A binder for this site on a pentapeptide repeat protein had to cover a strip of loops where acidic and basic side chains lay side by side among exposed backbone groups. A charge that suited one target residue could easily repel its neighbor.

The target sequence: MAPKPKSRQAPQIDHDILTEDFAAQLDSGAVHDALAADTTLPPFVSPRGQSARLDRCLWRNVTLTAPNARGLRLYDTQIEGSDLANLDLTGGHLERVEITGTRLTGATFTEAQLKSVLFRECKLDLAFFRMARLQHCVFERCNLTDADLYNADLTGTIFKDCDLSRAELSHAKLIQADVRDCRLDGLRGTPADMAGLMISPDQAPQLITLFGVKVKW

The starting minibinder, 89 residues long: HITEADLGGRPPTLAEKKQLLRQMAELAAQKEVVQDQQFAVQGQKRELSIRGDDGNPALARRLEERQIELDRQADVIRAQINEVWRLLT

This is the structural model for those sequences.
Amino acid sequence: MAPKPKSRQAPQIDHDILTEDFAAQLDSGAVHDALAADTTLPPFVSPRGQSARLDRCLWRNVTLTAPNARGLRLYDTQIEGSDLANLDLTGGHLERVEITGTRLTGATFTEAQLKSVLFRECKLDLAFFRMARLQHCVFERCNLTDADLYNADLTGTIFKDCDLSRAELSHAKLIQADVRDCRLDGLRGTPADMAGLMISPDQAPQLITLFGVKVKW
Amino acid sequence: HITEADLGGRPPTLAEKKQLLRQMAELAAQKEVVQDQQFAVQGQKRELSIRGDDGNPALARRLEERQIELDRQADVIRAQINEVWRLLT
Repeated sequence: MAPKPKSRQAPQIDHDILTEDFAAQLDSGAVHDALAADTTLPPFVSPRGQSARLDRCLWRNVTLTAPNARGLRLYDTQIEGSDLANLDLTGGHLERVEITGTRLTGATFTEAQLKSVLFRECKLDLAFFRMARLQHCVFERCNLTDADLYNADLTGTIFKDCDLSRAELSHAKLIQADVRDCRLDGLRGTPADMAGLMISPDQAPQLITLFGVKVKW
Repeated sequence: HITEADLGGRPPTLAEKKQLLRQMAELAAQKEVVQDQQFAVQGQKRELSIRGDDGNPALARRLEERQIELDRQADVIRAQINEVWRLLT
């Protein structure tokens, strides 16, 4: 078997073969090779509470009838320009997923497992990542203000050009995590939680203020 | 401004260290200005994407071009910050 990749893998999806029967397939609890566009989707939880599985799906300009997607499994899927505020992905599994230009304000990824996930140009303010595990994930140009990352495993996670103001990082694993291009105003966490975090030199005075120290030039 | 050429491979004097720290503060201020502009453009792009306003492709293109230029400016400032840090350490 090939070695585990050290960088994010993109979704393996062929847009040319997608069908427009996403909702119809969802009745079985599994959807593959489907487009949902300009539409409102039903809940992803079956009558017995079984999680749905989505493979090679594309969402464009999607909203949800209800935000409940607990345990949802997404693979090789792209989500674009959608309004998914308060989406509940507690215990979800995402692998090779790209989410772009999407509102995820207040969304919940508590205890979710995210592998090779890209959030690009998303509103993730007030989102919950408590105890989530992220592997090879990237946040690019995202609003993460007031996000709750308590006890998340963010090992190696890259935040590029993000606003992390007032984010909660207590007990997070930040080894090899990279925030060098981010705004960190009011970031919460303790010194032990910051072990291994990659910053640029200009951010150091700002991080020191976490301890009540004032920095003067 | 102090550069590598000014030092010629030697460590900076105390006076040179003080100047390098002032250069760092100036670069941090420039970075903050660029970040404010980056966040503003990001917000406008997100608003267009979320609302599905596909009737304004000229605005979308202009925002993308502006974002690319701001990202380039940020990369230059980041490189300058890293160089000042290298000279200090």

Nothing was measured at the bench; all structures and effects on binding were computed.

Binder helix 1 ran along the loops, while helix 2 lay alongside and reached target P201 and D202 in a helix. Below, residues belong to the binder unless marked as the target's. Each round edited the parent sequence, meaning the best design up to that point.

Round 1 tried I81L, which ranked worse than the start. On helix 2, I81 had rested against target P201 and D202. Leucine has the same size with different branching, but the variant could not be placed reliably on the target, so its contacts offered no explanation.

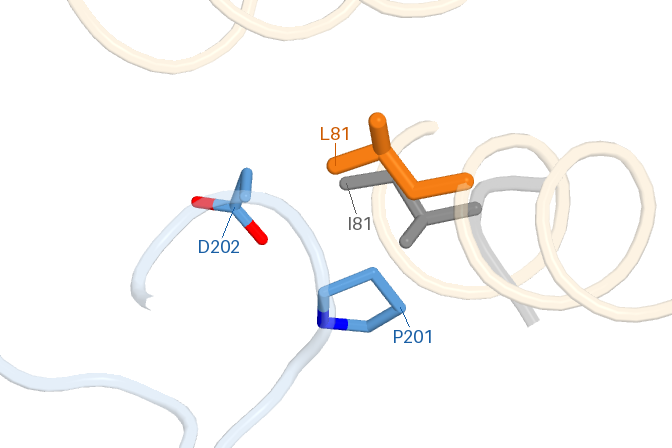
I81L near target P201 and D202, with the old side chain gray, the new one orange and target residues blue. Each close-up shows one of several predicted models, with close polar atoms joined by dashes; the text goes by what most predictions agree on, which may be fewer bonds.

In round 2, Q42D+Q67D gave a predicted loss. Both glutamines had touched target R141, and Q42 had hydrogen-bonded to the backbone of target D161. No dependable model of the complex emerged. Nearby target acids may have repelled the aspartates, though neither edit was tested alone.

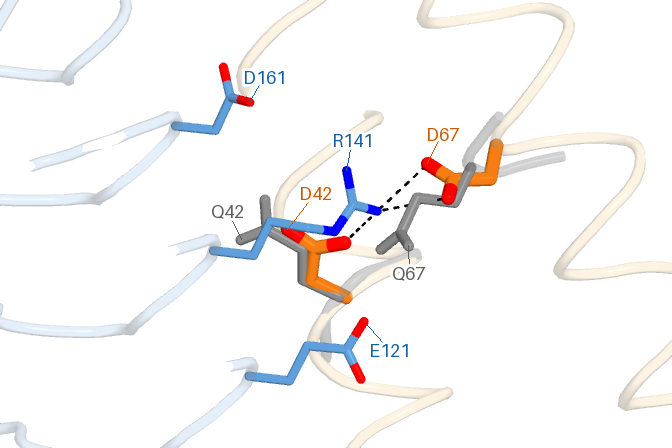
Q42D+Q67D among target E121, R141 and D161.

R46T, in round 3, scored far above the parent sequence and was carried forward. On helix 1, R46 had stretched across target E121, C122 and K123 to bond with the backbone of target R141. T46 instead nestled against target G101 and K123 and hydrogen-bonded to the backbone of target E121. Elsewhere, M24 met target D202, and the E32 backbone bonded to target R183. A short, neutral side chain probably let the helix seat better, without putting positive charge beside a target lysine.

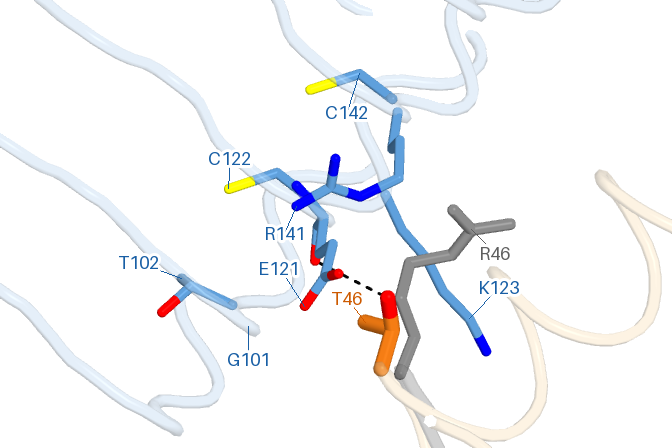
R46T with target G101, E121, C122, K123 and R141.

Round 4 introduced Q42Y, which was predicted to bind better and joined the parent sequence. The glutamine's backbone hydrogen bond disappeared, and the tyrosine lay against target R141 and D161. An aromatic ring offers a broad face to arginine, which plausibly outweighed the lost bond.

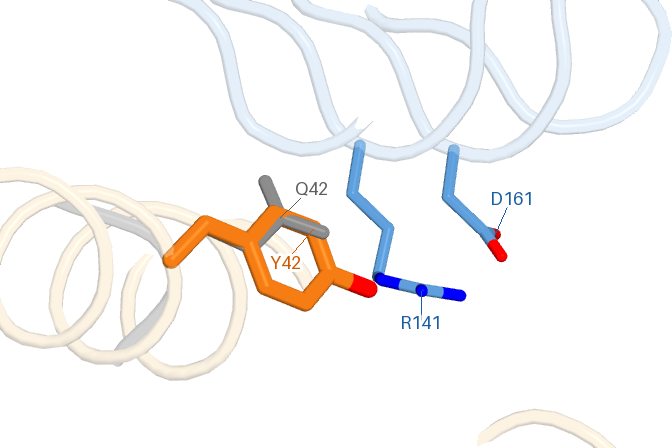
Q42Y beside target R141 and D161.

For round 5, A25S+R78H was computed to be strongly unfavorable. S25 still touched target W217, but H78 only grazed target D181, where R78 had formed a salt bridge. K31 also lost its hydrogen bond to target S200. Histidine is shorter than arginine and mostly neutral, so the missing bridge was a plausible cause, although the serine's share remained unknown.

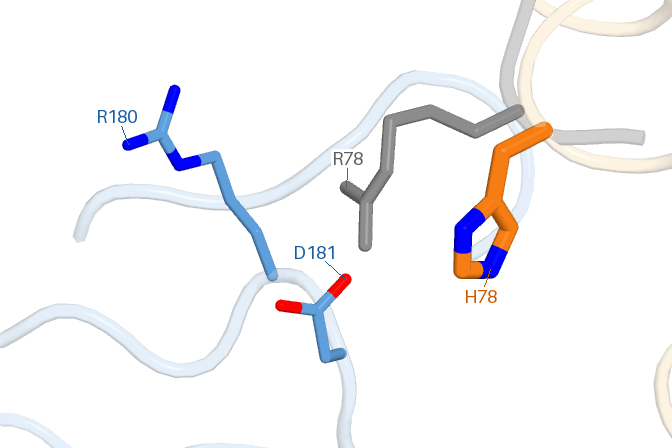
R78H near target R180 and D181.

D36T ranked about level with the parent sequence in round 6 and was not kept. A salt bridge from helix 1 to target R183 became a hydrogen bond. K31 and Q35 lost hydrogen bonds, while D71 no longer sat close to the like charge of target D161. A neutral polar group apparently sufficed here.

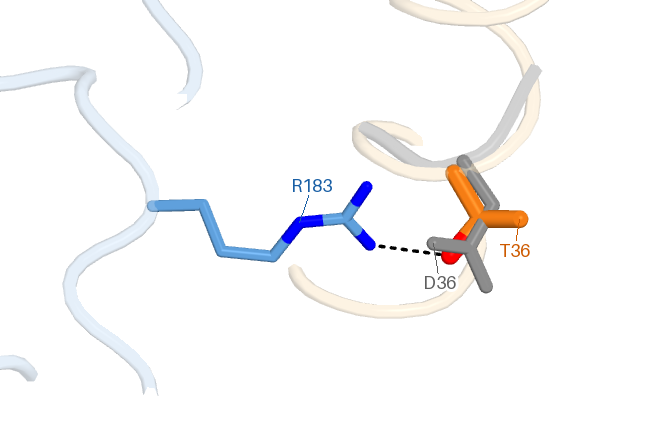
D36T facing target R183.

Round 7 combined A25M+I81Y and scored below the parent sequence. The larger side chains kept the same partners, target W217 for M25 and target P201 and D202 for Y81. Around them, K31 switched a hydrogen bond, N82 reached target P201, and the M24 and E32 contacts from round 3 vanished. Extra bulk may have shifted this end of the interface.

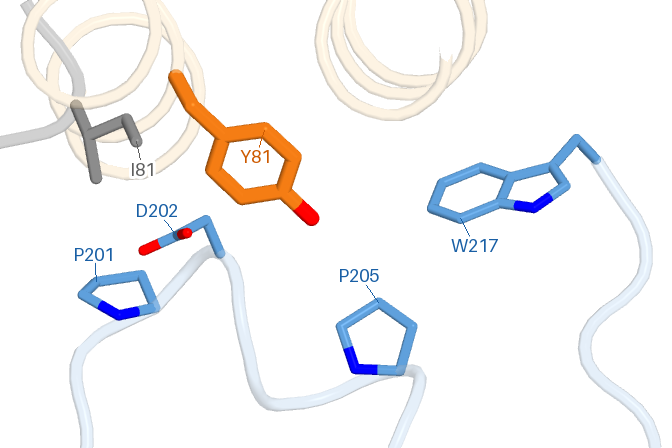
I81Y among target P201, D202, P205 and W217.

With E47D+I81L, round 8 left predicted binding about unchanged, and the parent sequence stayed. Shortening the acid moved its salt bridge from target R103 to target K123, while L81 touched target D202 but no longer target P201. The contacts did not explain why I81L fared differently here than in round 1.

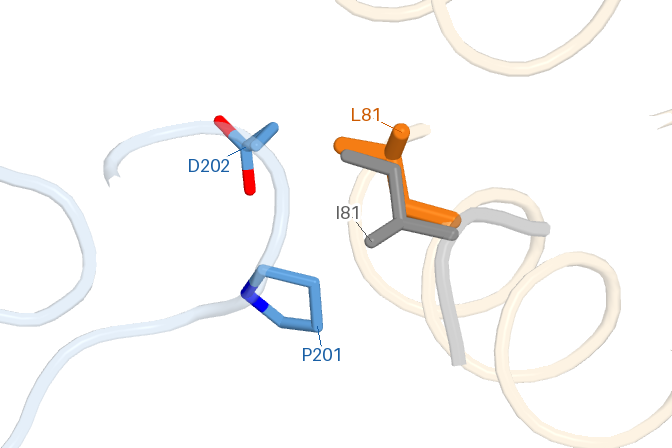
I81L alongside target P201 and D202.

Round 9 tested L21R+Y42F, a large predicted loss. L21 had only brushed target W217, whereas Y42 had covered target R141 and D161. The variant's placement was too uncertain to interpret, and the added charge could not be separated from the missing hydroxyl.

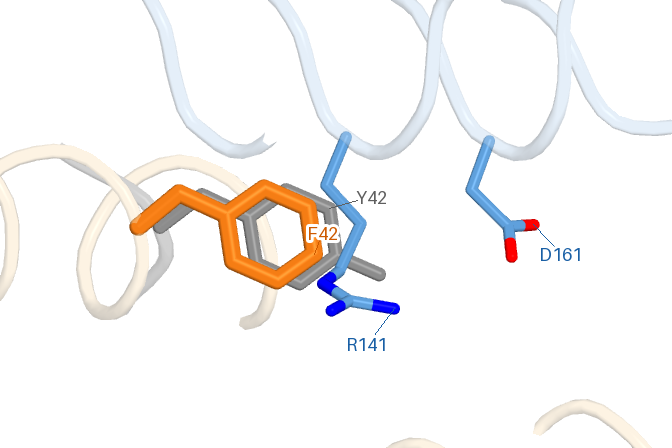
Y42F with target R141 and D161.

K31H+Q67I ranked far worse in round 10. From helix 1, K31 had hydrogen-bonded to target S200 and the target R180 backbone and formed a salt bridge with target D202. H31 scarcely reached that aspartate. Position 67 made only glancing contact with target E121 and R141 before and after, so losing the lysine's reach and charge seemed the likelier cause, though it was not isolated.

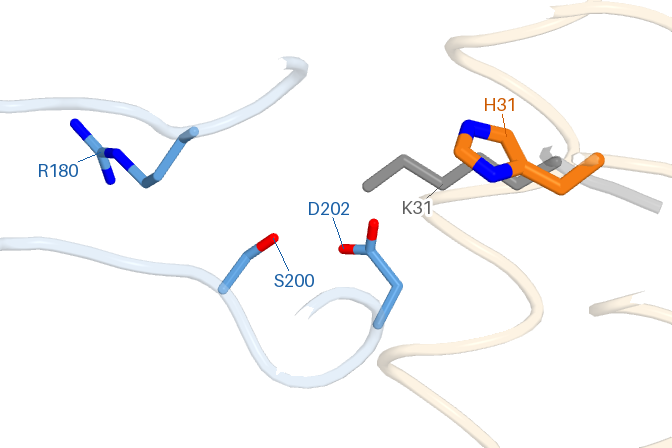
K31H among target R180, S200 and D202.

In round 11, I50Y scored about the same as the parent sequence and was set aside. Near the end of helix 1, I50 had leaned on target R103, and tyrosine extended that contact to target S82 and D83. However, E47 lost its salt bridge to target R103, and R78 approached the positive target K160. These changes may have offset the wider coverage.

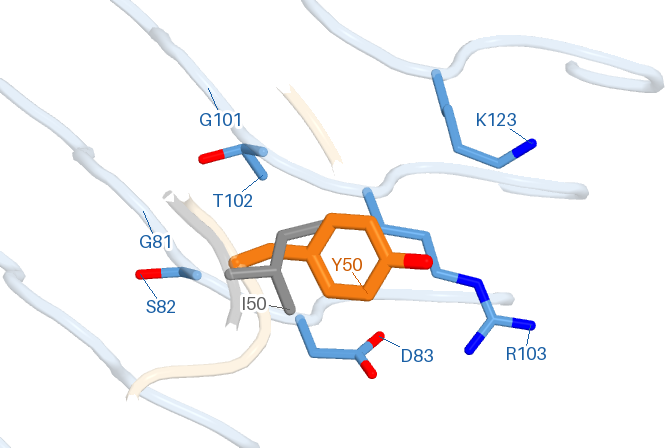
I50Y near target S82, D83 and R103.

The edits of round 12, Y42Q+T46Q, gave a design predicted to bind far worse. Q42 retained contact with target R141 but not target D161. Q46 still touched target K123, but left target G101 and bonded to the backbone of target T102 instead of target E121. Q35 and E47 lost polar contacts too. Undoing round 4 presumably cost something, and the longer side chain at 46 may have added to it.

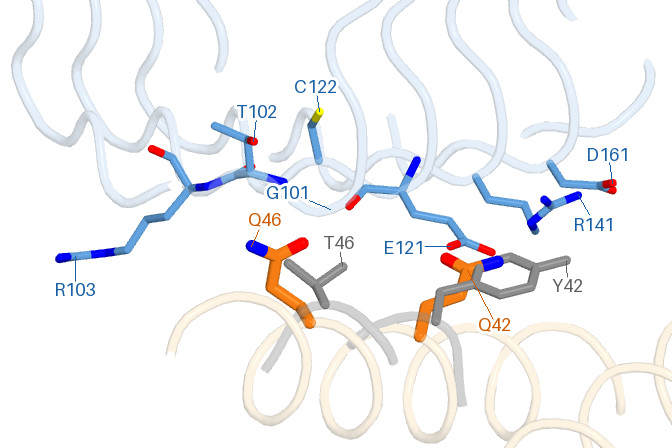
Y42Q+T46Q with target G101, T102, E121, R141 and D161.

Round 13 brought D53P+Q67R, a predicted gain, and both edits entered the parent sequence. Where Q67 had hardly engaged, R67 reached from helix 2 to form a salt bridge with target E121 and lay against target R141 despite their like charges. E64 also came near target E121, and Q35 lost its bond to target R183. The new bridge could explain the gain, but so could a stiffer binder loop from P53, although neither residue at 53 made lasting contact with the target.

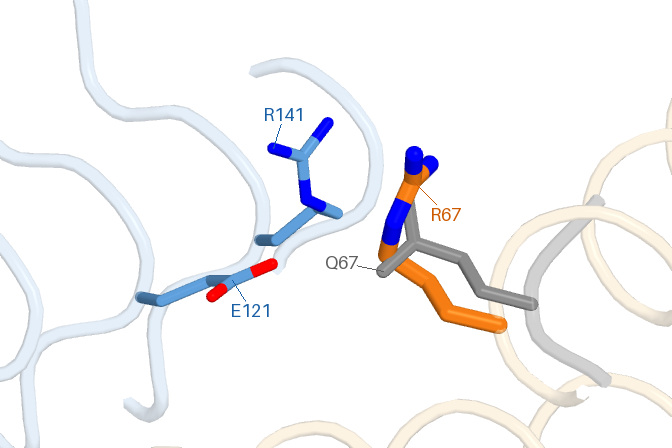
Q67R beside target E121 and R141.

In round 14, K31R+I81Y scored far below the parent sequence. R31 preserved the salt bridge with target D202 but moved its hydrogen bond from the backbone of target R180 to that of target C182. Y81 stayed against target P201 and D202, while R67 lost its bridge to target E121. As in round 7, larger residues may have disturbed the fit, with neither edit clearly responsible.

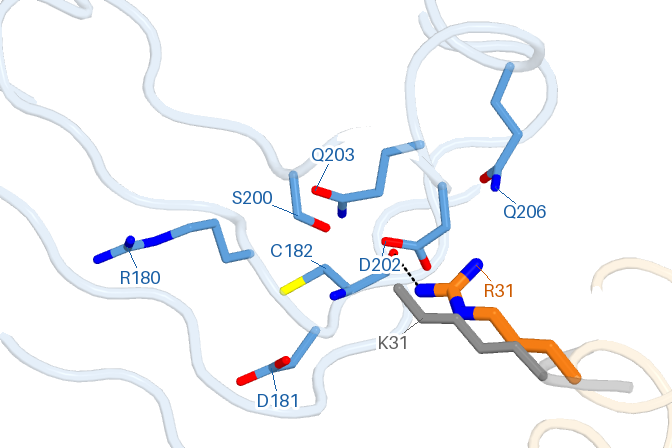
K31R among target R180, C182 and D202.

Y42I was computed to be unfavorable in round 15. Isoleucine touched target E121 and R141, giving up the tyrosine's contact with target D161, and K45 stopped resting against target E121. New polar contacts from K31 and Q35 did not make up the difference. Together with round 4, this suggested that tyrosine's shape or hydroxyl mattered beyond simple hydrophobicity.

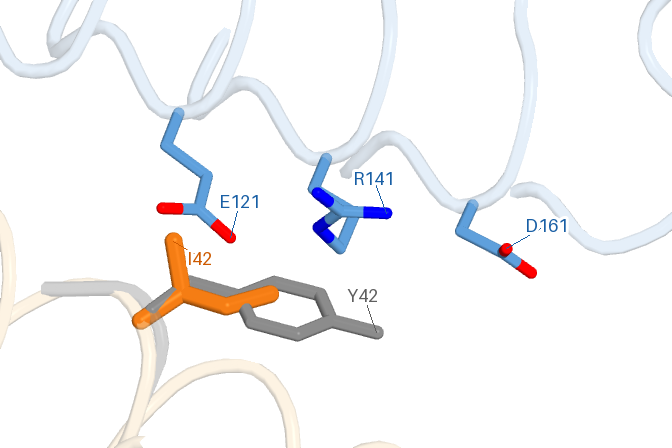
Y42I near target E121, R141 and D161.

Round 16 tried I50V, with no appreciable predicted change, and the parent sequence was retained. In that parent, I50 lay over target G81, S82, D83 and R103, and valine merely exchanged target G81 for target T102. Since tyrosine had also been tolerated, this patch appeared undemanding about size.

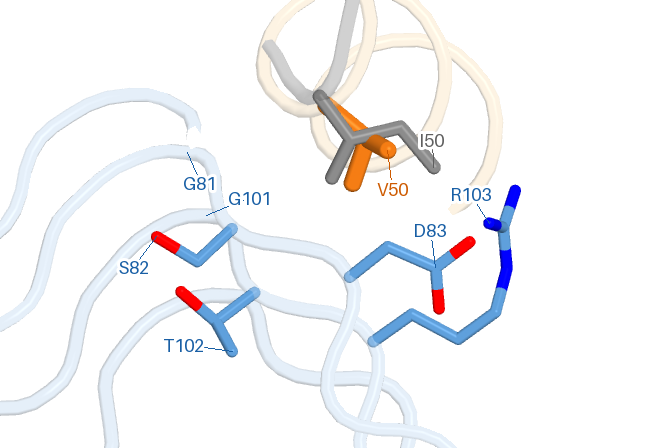
I50V with target G81, S82, D83, T102 and R103.

F39A, the edit of round 17, ranked worse. The ring on helix 1 had covered target C162, D163 and R183, whereas alanine made no persistent contact. The E32 backbone bond and the R67 salt bridge also disappeared. A methyl group was probably too small to span the gap to this target surface.

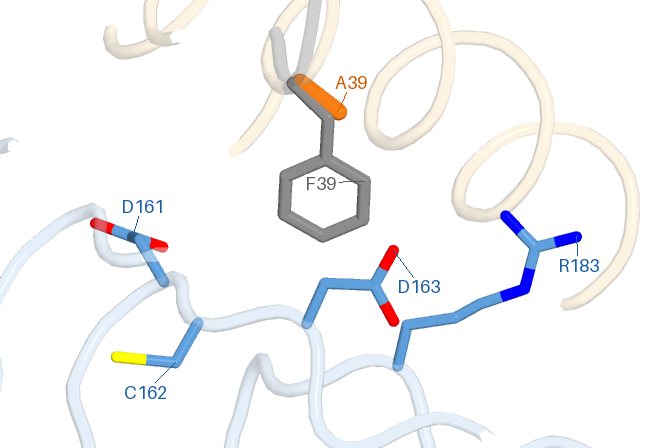
F39A facing target C162, D163 and R183.

In round 18, T46G produced a predicted loss. T46 had fitted against target G101, T102 and K123 while bonding to the target E121 backbone. Glycine maintained none of this, and E32 lost its backbone bond to target R183. Glycine also tends to destabilize helices. Threonine therefore seemed to contribute something of its own, beyond being smaller than arginine.

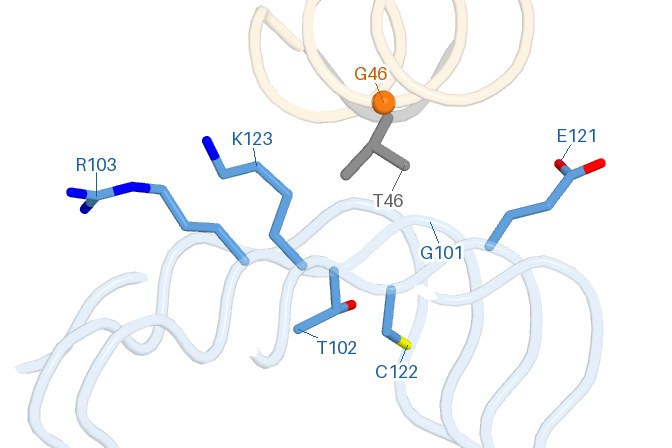
T46G among target G101, T102, E121 and K123.

The best design overall came from round 13 and carried Q42Y+R46T+D53P+Q67R. It ranked far better than the start, and its interface was predicted with confidence.

Its sequence: HITEADLGGRPPTLAEKKQLLRQMAELAAQKEVVQDQQFAVYGQKTELSIRGPDGNPALARRLEERRIELDRQADVIRAQINEVWRLLT

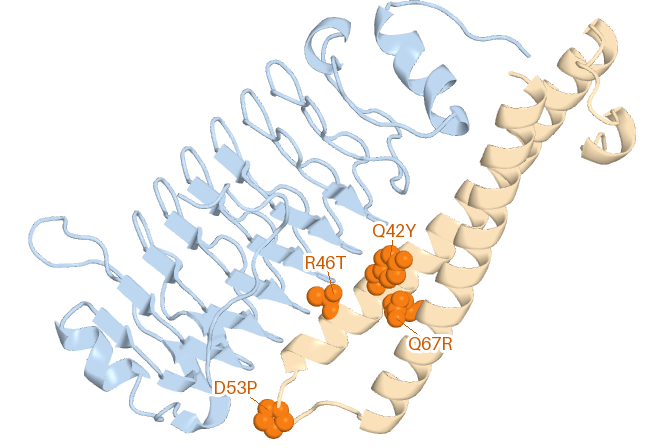
The whole final complex, with the target pale blue, the binder pale orange and side chains that differ from the start as orange spheres.

For this target, the predictions favored a closely fitted helix 1, with phenylalanine at 39 over target C162, D163 and R183, tyrosine at 42 against target R141 and D161, and a short hydrogen-bonding threonine at 46 reaching the target backbone. Single edits supported each choice. Paired edits pointed, less certainly, to long positive side chains opposite the target's acids: lysine at 31 for target D202, arginine at 78 for target D181, and arginine at 67 for target E121, accompanied by proline at 53.

Positions 36 and 50 tolerated the alternatives tried, while no variant replacing A25 or I81 ranked better. The predictions argued against stripping the side chain from 39 or 46, putting a long residue at 46, placing acids at both 42 and 67, or adding bulk near target P201 and D202.